Interviewer: The target is a thioredoxin family protein from unclassified Anaeromyxobacter: LPALGALAAAPAPTASGPALVELVSRSCPICRSMEPVVAEAERGCPGAHVRRRLVEEPEGAALARRHAVRGVPTFLVLDGAGRELRRLVGAQPVDALTDALQLATGRICDARPVKGREPARGG

The starting nanobody, numbered sequentially along its chain, is: QVQLVESGGGLVQAGGSLRLSCAASGFTLSNYNTHWYRQAPGKEREWVAAIAWSSGLTHYADSVKGRFTISRDNAKNTVYLQMNSLKPEDTAVYYCNVNVRVGPGRRESYWGQGTQVTVSA

This is the structural model for those sequences.
């Protein structure tokens, strides 16, 4: 990824809060196969979203260069300063993406109020 | 066969401490988020704390922050809830919970049978 973004907002993800970013390319069958998996992970963590960035576009290229991303898809958990907290390479199961969203948002996605029925019993 | 068993409850005076345990069998706890919930008589069950499966990050309800600590011992396949500075308002049955993905978009909740904590004034 030799792009030299003159208006490269390479530090754009800094100070804006932690994020889960998926780097993809336009011609990437594995990235396409991840679309329903990402959607399920997002449904399991309401209000949390995976930011998708194309490595062919300036922001994606800058992130790929900054984090030495060698292939797609790659998921990066970034903190508010843009530092990499975790990396997931290639196809990922839903639960790995859900855990990454928890790390990115600082919350637990499957904590739910339980109403009505008495679900306190095992089984 | 998946099973969760809570223990460590009892009667304690306000200001005291208890440590609850949630021992799992039939699966590995570190593969799932583990939650503690509690339910006081006549109240809806409320979430208390959780530990994330991969990162190990801990999360707490505002009402218990600074007083309760959740932890996990992977060798014993057990999650703990250390409860300090207990108040009468903490009186409840405490349950541990994991949620397991059983299919696309489907999760199944597993619960222990609960352990009673009673905090006397």
């Amino acid at each position: 990824l030799p792009a030299l973004g003159a208006l490269a907002a390479a530090p754009a993800p800094t100070a804006s809060g932690p994020a889960l970013v998926e780097l993809v390319s336009r011609s990437c069958p594995i990235c396409r196969s991840m679309e329903p998996v990402v959607a399920e992970a997002e449904r399991g963590c309401p209000g949390a979203h995976v930011r998708r960035r194309l490595v062919e576009e300036p922001e994606g290229a800058a992130l790929a260069r900054r984090h030495a991303v060698r292939g797609v898809p790659t998921f990066l958990v970034l903190d508010g300063a843009g530092r990499e907290l975790r990396r997931l390479v290639g196809a990922q199961p839903v639960d790995a993406l859900t855990d990454a969203l928890q790390l990115a948002t600082g919350r637990i996605c499957d904590a739910r109020p339980v109403k009505g029925r008495e679900p306190a019993r095992g089984g | 066969q998946v099973q969760l068993v809570e223990s460590g409850g009892g009667l304690v005076q306000a200001g005291g401490s208890l440590r609850l345990s949630c021992a799992a069998s039939g699966f590995t706890l570190s593969n799932y988020n583990t939650h503690w919930y509690r339910q006081a008589p006549g109240k809806e069950r409320e979430w208390v704390a959780a530990i994330a499966w991969s990162s190990g990050l801990t999360h707490y309800a505002d009402s218990v922050k600074g007083r309760f600590t959740i932890s996990r011992d992977n060798a014993k396949n057990t999650v703990y809830l250390q409860m300090n500075s207990l108040k009468p308002e903490d009186t409840a049955v405490y349950y541990c919970n994991v949620n397991v993905r059983v299919g696309p978009g489907r999760r199944e909740s597993y619960w222990g049978q609960g352990t009673q904590v009673t905090v006397s004034a």

Designer: However plausible they seem, the structures and binding effects here are computed predictions, not measurements.

Interviewer: What do R101K and R107N in the nanobody's CDR3 do?

Designer: Predicted affinity decreases sharply. Binder R101 forms a salt bridge with target E40 and rests against V94, while binder R107 pairs with target D95. The mutant has no reliable pose. Lysine's shorter reach and asparagine's lack of charge could each undermine those pairings.

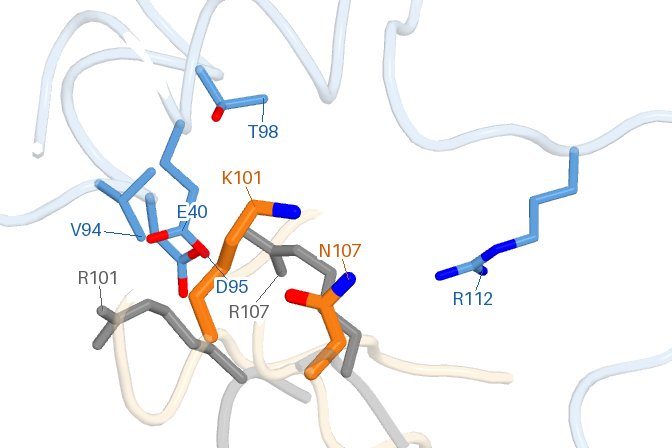
R101K and R107N near target E40, V94 and D95, with old side chains gray, new ones orange and target residues blue. Dashes in these pictures mark polar contacts in a single prediction; the discussion ignores those that don't recur across predictions.

Interviewer: What about N33I in CDR1, with P104E and G105D in CDR3?

Designer: This is a far poorer predicted binder, so the start remains the running best. Isoleucine cannot make N33's hydrogen bonds to target Q102 and D110. The other mutations put acids near target E40, which P104 grazes and G105's backbone hydrogen bonds to. Lost bonds or repulsion may be responsible, but no dependable pose emerges.

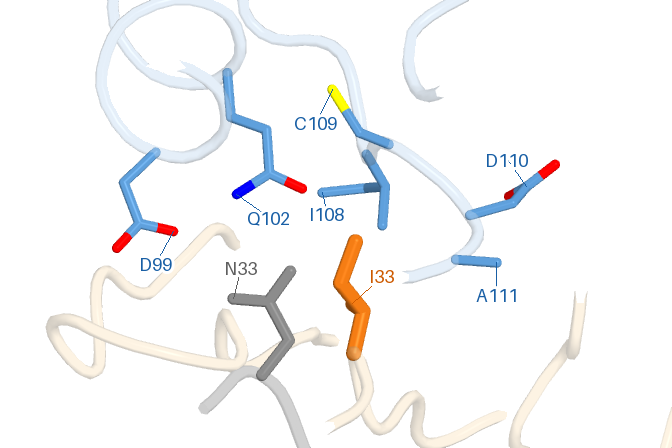
N33I beside target Q102, I108 and D110.

Interviewer: How does L29F in CDR1 fare?

Designer: Predicted affinity increases, making this the running best. Neither side chain holds a contact with the target, although binder S55 now lies against target L103. The larger ring may influence how the loops sit, but the contacts offer no direct explanation.

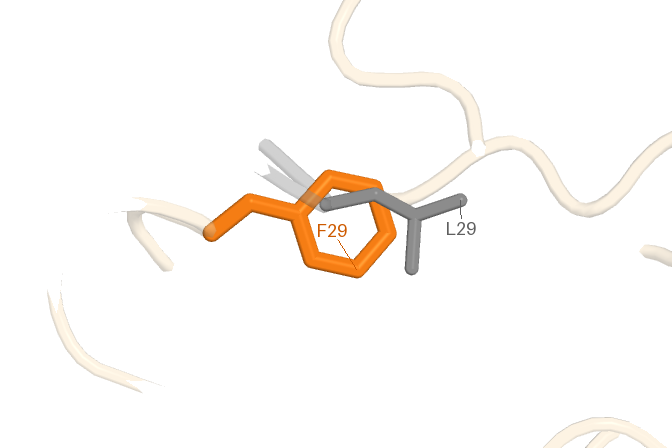
L29F, with no target residue close enough to draw.

Interviewer: And T58F in CDR2 with G105Y?

Designer: That mutant is a poorer predicted binder and is dropped. Binder position 58 loses its faint contact with target I108, and tyrosine leans on target E40 without glycine's backbone hydrogen bond. The nanobody shifts, and its R101 gains a salt bridge to target D95, apparently too little compensation.

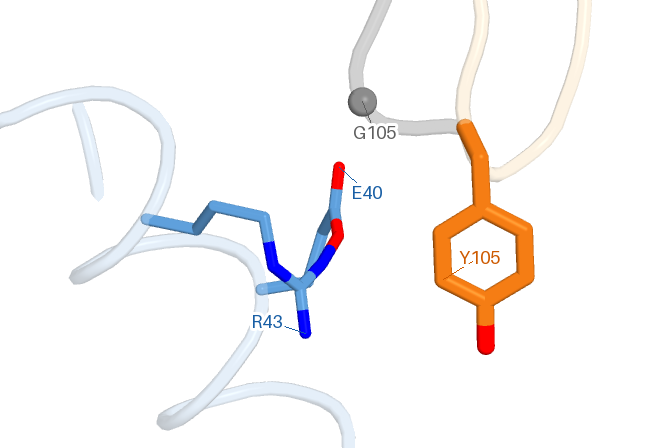
G105Y beside target E40 and R43.

Interviewer: What happens with N31D in CDR1 and G105A?

Designer: There is a large decrease in predicted affinity. Binder N31 sits against target D95, so aspartate could be repelled there, while alanine might disturb the backbone bond to target E40. The mutant cannot be placed with confidence, and the two effects cannot be separated.

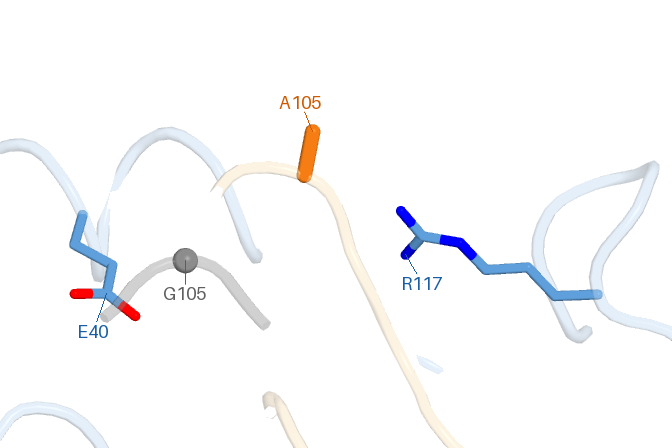
G105A, laid onto the earlier design's pose, near target E40 and R117.

Interviewer: What does S55G in CDR2 do alone?

Designer: It gives a much poorer predicted binder, and the L29F design stays the running best. Binder S55 touches target L103 and hydrogen bonds through its backbone to D99, both helical residues. With glycine, no trustworthy pose appears, perhaps because this version of the loop needs serine's packing or lower flexibility.

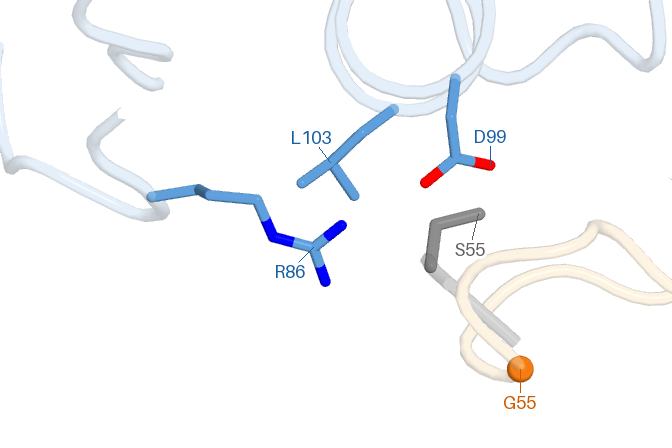
S55G, laid onto the earlier design's pose, near target R86, D99 and L103.

Interviewer: How about W53G, S54R and L57V, all in CDR2?

Designer: Together they increase predicted affinity and are carried forward. Binder position 53 only brushes target D99, before and after. Arginine trades S54's hydrogen bonds to target R86 and D99 for light contact. Valine keeps leucine's contacts with target G106 and I108 but exchanges target R107 for L103, and binder N33 stops packing against target D110. Valine may suit that hydrophobic patch, though the contacts do not clearly explain the gain.

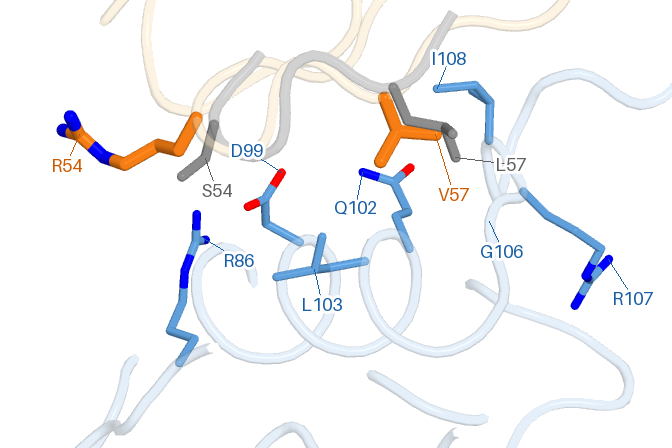
L57V and S54R among target R86, D99, L103, G106 and I108.

Interviewer: What follows from S109T and Y110D in CDR3?

Designer: Predicted affinity decreases, so neither is kept. Neither position has a lasting target contact in either form, yet the pose moves and binder Y32 loses its hydrogen bond to target D95. The effect seems indirect, possibly through altered support for CDR3.

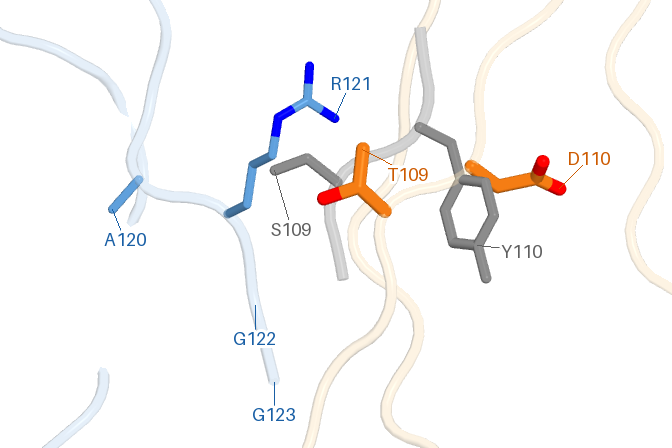
S109T and Y110D with target A120, R121, G122 and G123.

Interviewer: And Y32R in CDR1 with G105N?

Designer: Predicted affinity is essentially unchanged, and the running best stands. Arginine replaces tyrosine's hydrogen bond and packing at target D95 with a salt bridge. Asparagine preserves the backbone bond to target E40, rests against it and adds a hydrogen bond to target R43. Such polar contacts may only repay the cost of shedding water.

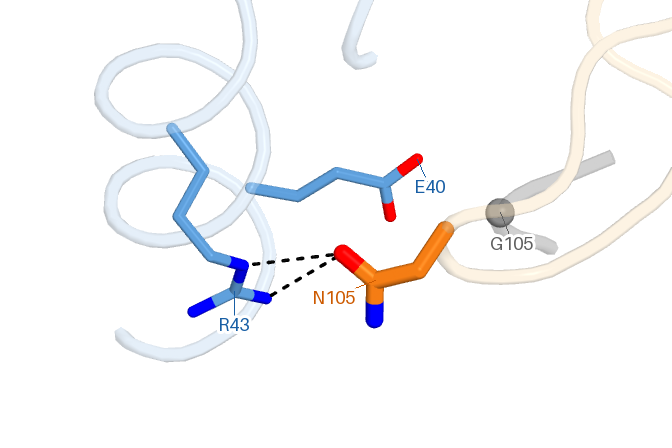
G105N beside target E40 and R43.

Interviewer: What is the effect of H35F in CDR1?

Designer: The mutant is a poorer predicted binder, so histidine stays. Phenylalanine still lies against target D110 and A111 and also reaches I108, but it cannot make histidine's hydrogen bond to D110. Binder N99 loses its bond to that aspartate too. This single mutation suggests that the target loop needs polar partners here more than extra hydrophobic contact.

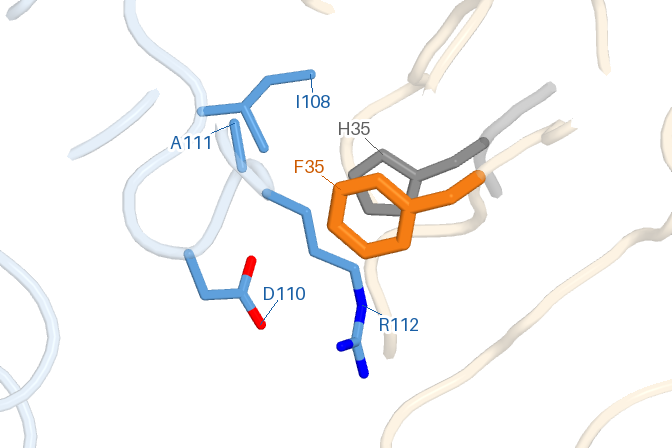
H35F beside target I108, D110 and A111.

Interviewer: How do N33Y, S55E and S109T, one in each CDR, work out?

Designer: Predicted affinity decreases greatly, and no convincing pose remains. Tyrosine may be too bulky to reproduce N33's bonds to target Q102 and D110. Glutamate brings negative charge to where S55 hydrogen bonds with target D99. Binder S109 has no stable contact to lose, but no mutation can be singled out.

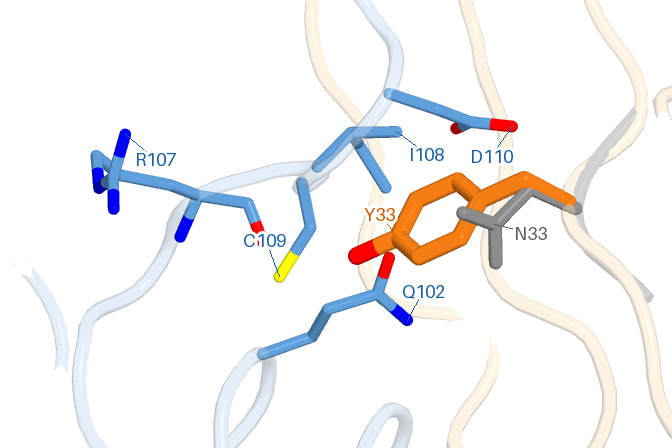
N33Y, laid onto the earlier design's pose, near target Q102, I108 and D110.

Interviewer: What about P104A and R106K in CDR3?

Designer: Predicted affinity stays about level, and neither is adopted. Alanine skims target E40 as proline does, and binder position 106 stays unengaged. In the framework, Y37 gains contact with target P113, and W111 with target E118 and P119, without evident benefit.

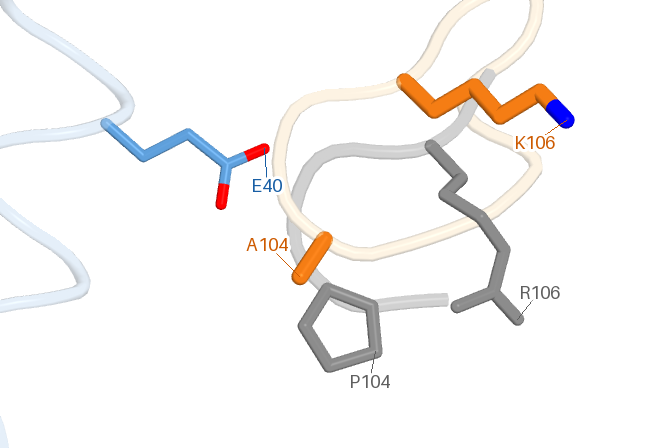
P104A and R106K with target E40.

Interviewer: And if Y32K accompanies G105N?

Designer: It is a comparable predicted binder, leaving the running best in place. Lysine lies along target D95, with a salt bridge replacing tyrosine's hydrogen bond, and asparagine again bonds to target E40 and R43. As the pose shifts, binder N33 regains packing against target D110 and binder V57 leaves target L103. These exchanges may roughly cancel.

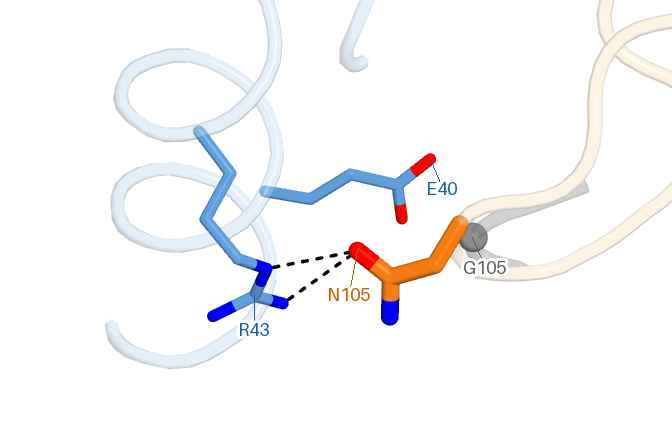
G105N near target E40 and R43.

Interviewer: What comes of N31L in CDR1 with S55G in CDR2?

Designer: This is a better predicted binder and becomes the running best. Where N31 only grazes target D95, leucine settles against D95 and A96 on the helix. Glycine gives up serine's contacts with target D99 and L103, while binder N33, R54 and V57 gain packing against target D110, R86 and R107, respectively. S55G alone sharply decreases predicted affinity in the earlier design, so leucine may outweigh its cost, or the remodelled CDR2 may accommodate it.

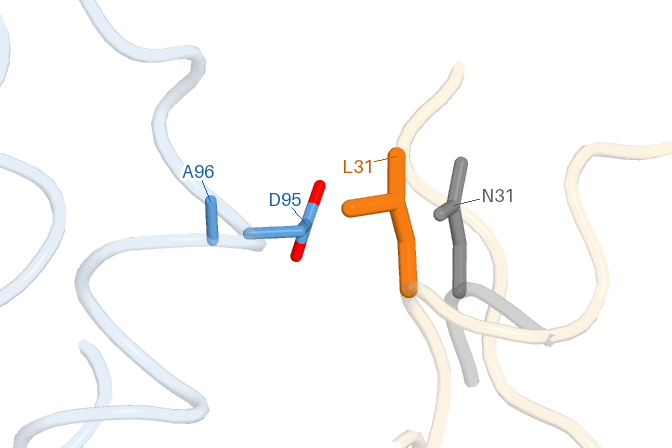
N31L beside target D95 and A96.

Interviewer: How does L31D fare with the CDR2 reversions R54S and V57L?

Designer: Predicted affinity decreases steeply. Aspartate replaces leucine's packing with a negative charge close to target D95. Serine hydrogen bonds to target D99 and removes a positive charge near target R86, but loses arginine's packing against both. Binder position 57 loses contact with target G106, and binder G53 loses its backbone bond to D99. Repulsion at position 31 would fit the N31D mutant too, although neither isolates it.

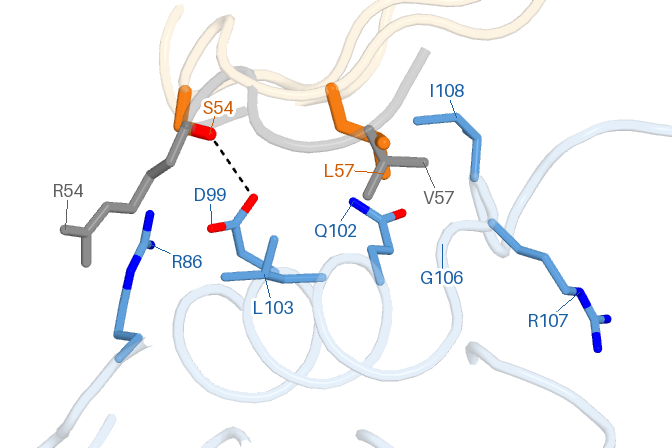
V57L and R54S among target R86, D99, Q102, G106 and I108.

Interviewer: Which design is best overall?

Designer: The one carrying L29F, N31L, W53G, S54R, S55G and L57V, a far better predicted binder than the start, with a confidently modelled interface: QVQLVESGGGLVQAGGSLRLSCAASGFTFSLYNTHWYRQAPGKEREWVAAIAGRGGVTHYADSVKGRFTISRDNAKNTVYLQMNSLKPEDTAVYYCNVNVRVGPGRRESYWGQGTQVTVSA

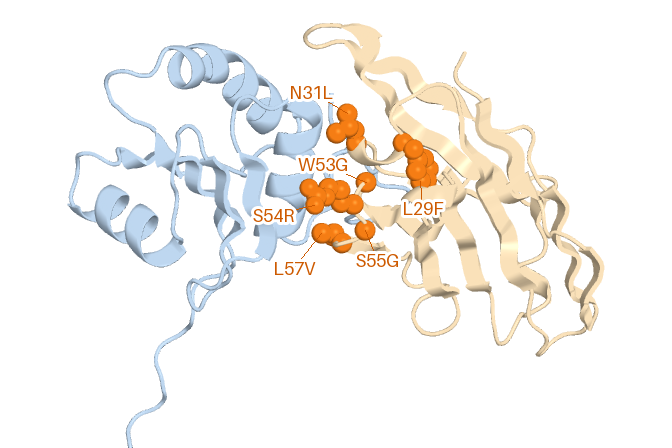
The whole final complex, with the target pale blue, the binder pale orange and side chains that differ from the start as orange spheres.

Interviewer: What does this target want from a binder?

Designer: The predictions favor hydrogen bond donors around target D110, supplied by binder N33, H35 and N99, with the clearest evidence for H35. They favor keeping binder R101 and R107 opposite the helical acids E40 and D95. Tyrosine at binder position 32 also serves D95, and a basic residue does about as well when paired with G105N.

For packing, they favor binder L31 against target D95 and A96, and binder A50, V57 and H59 around target I108. Binder G53 and R54 offer backbone bonds to target D99, while F29 seems to help indirectly.

They argue against acids at binder positions 31, 55, 104 and 105, which lie near target acids, and against hydrophobic or bulky replacements at 33 and 35. Most of this evidence comes from combined mutations, and as S55G suggests, a substitution's value can depend on the changes around it.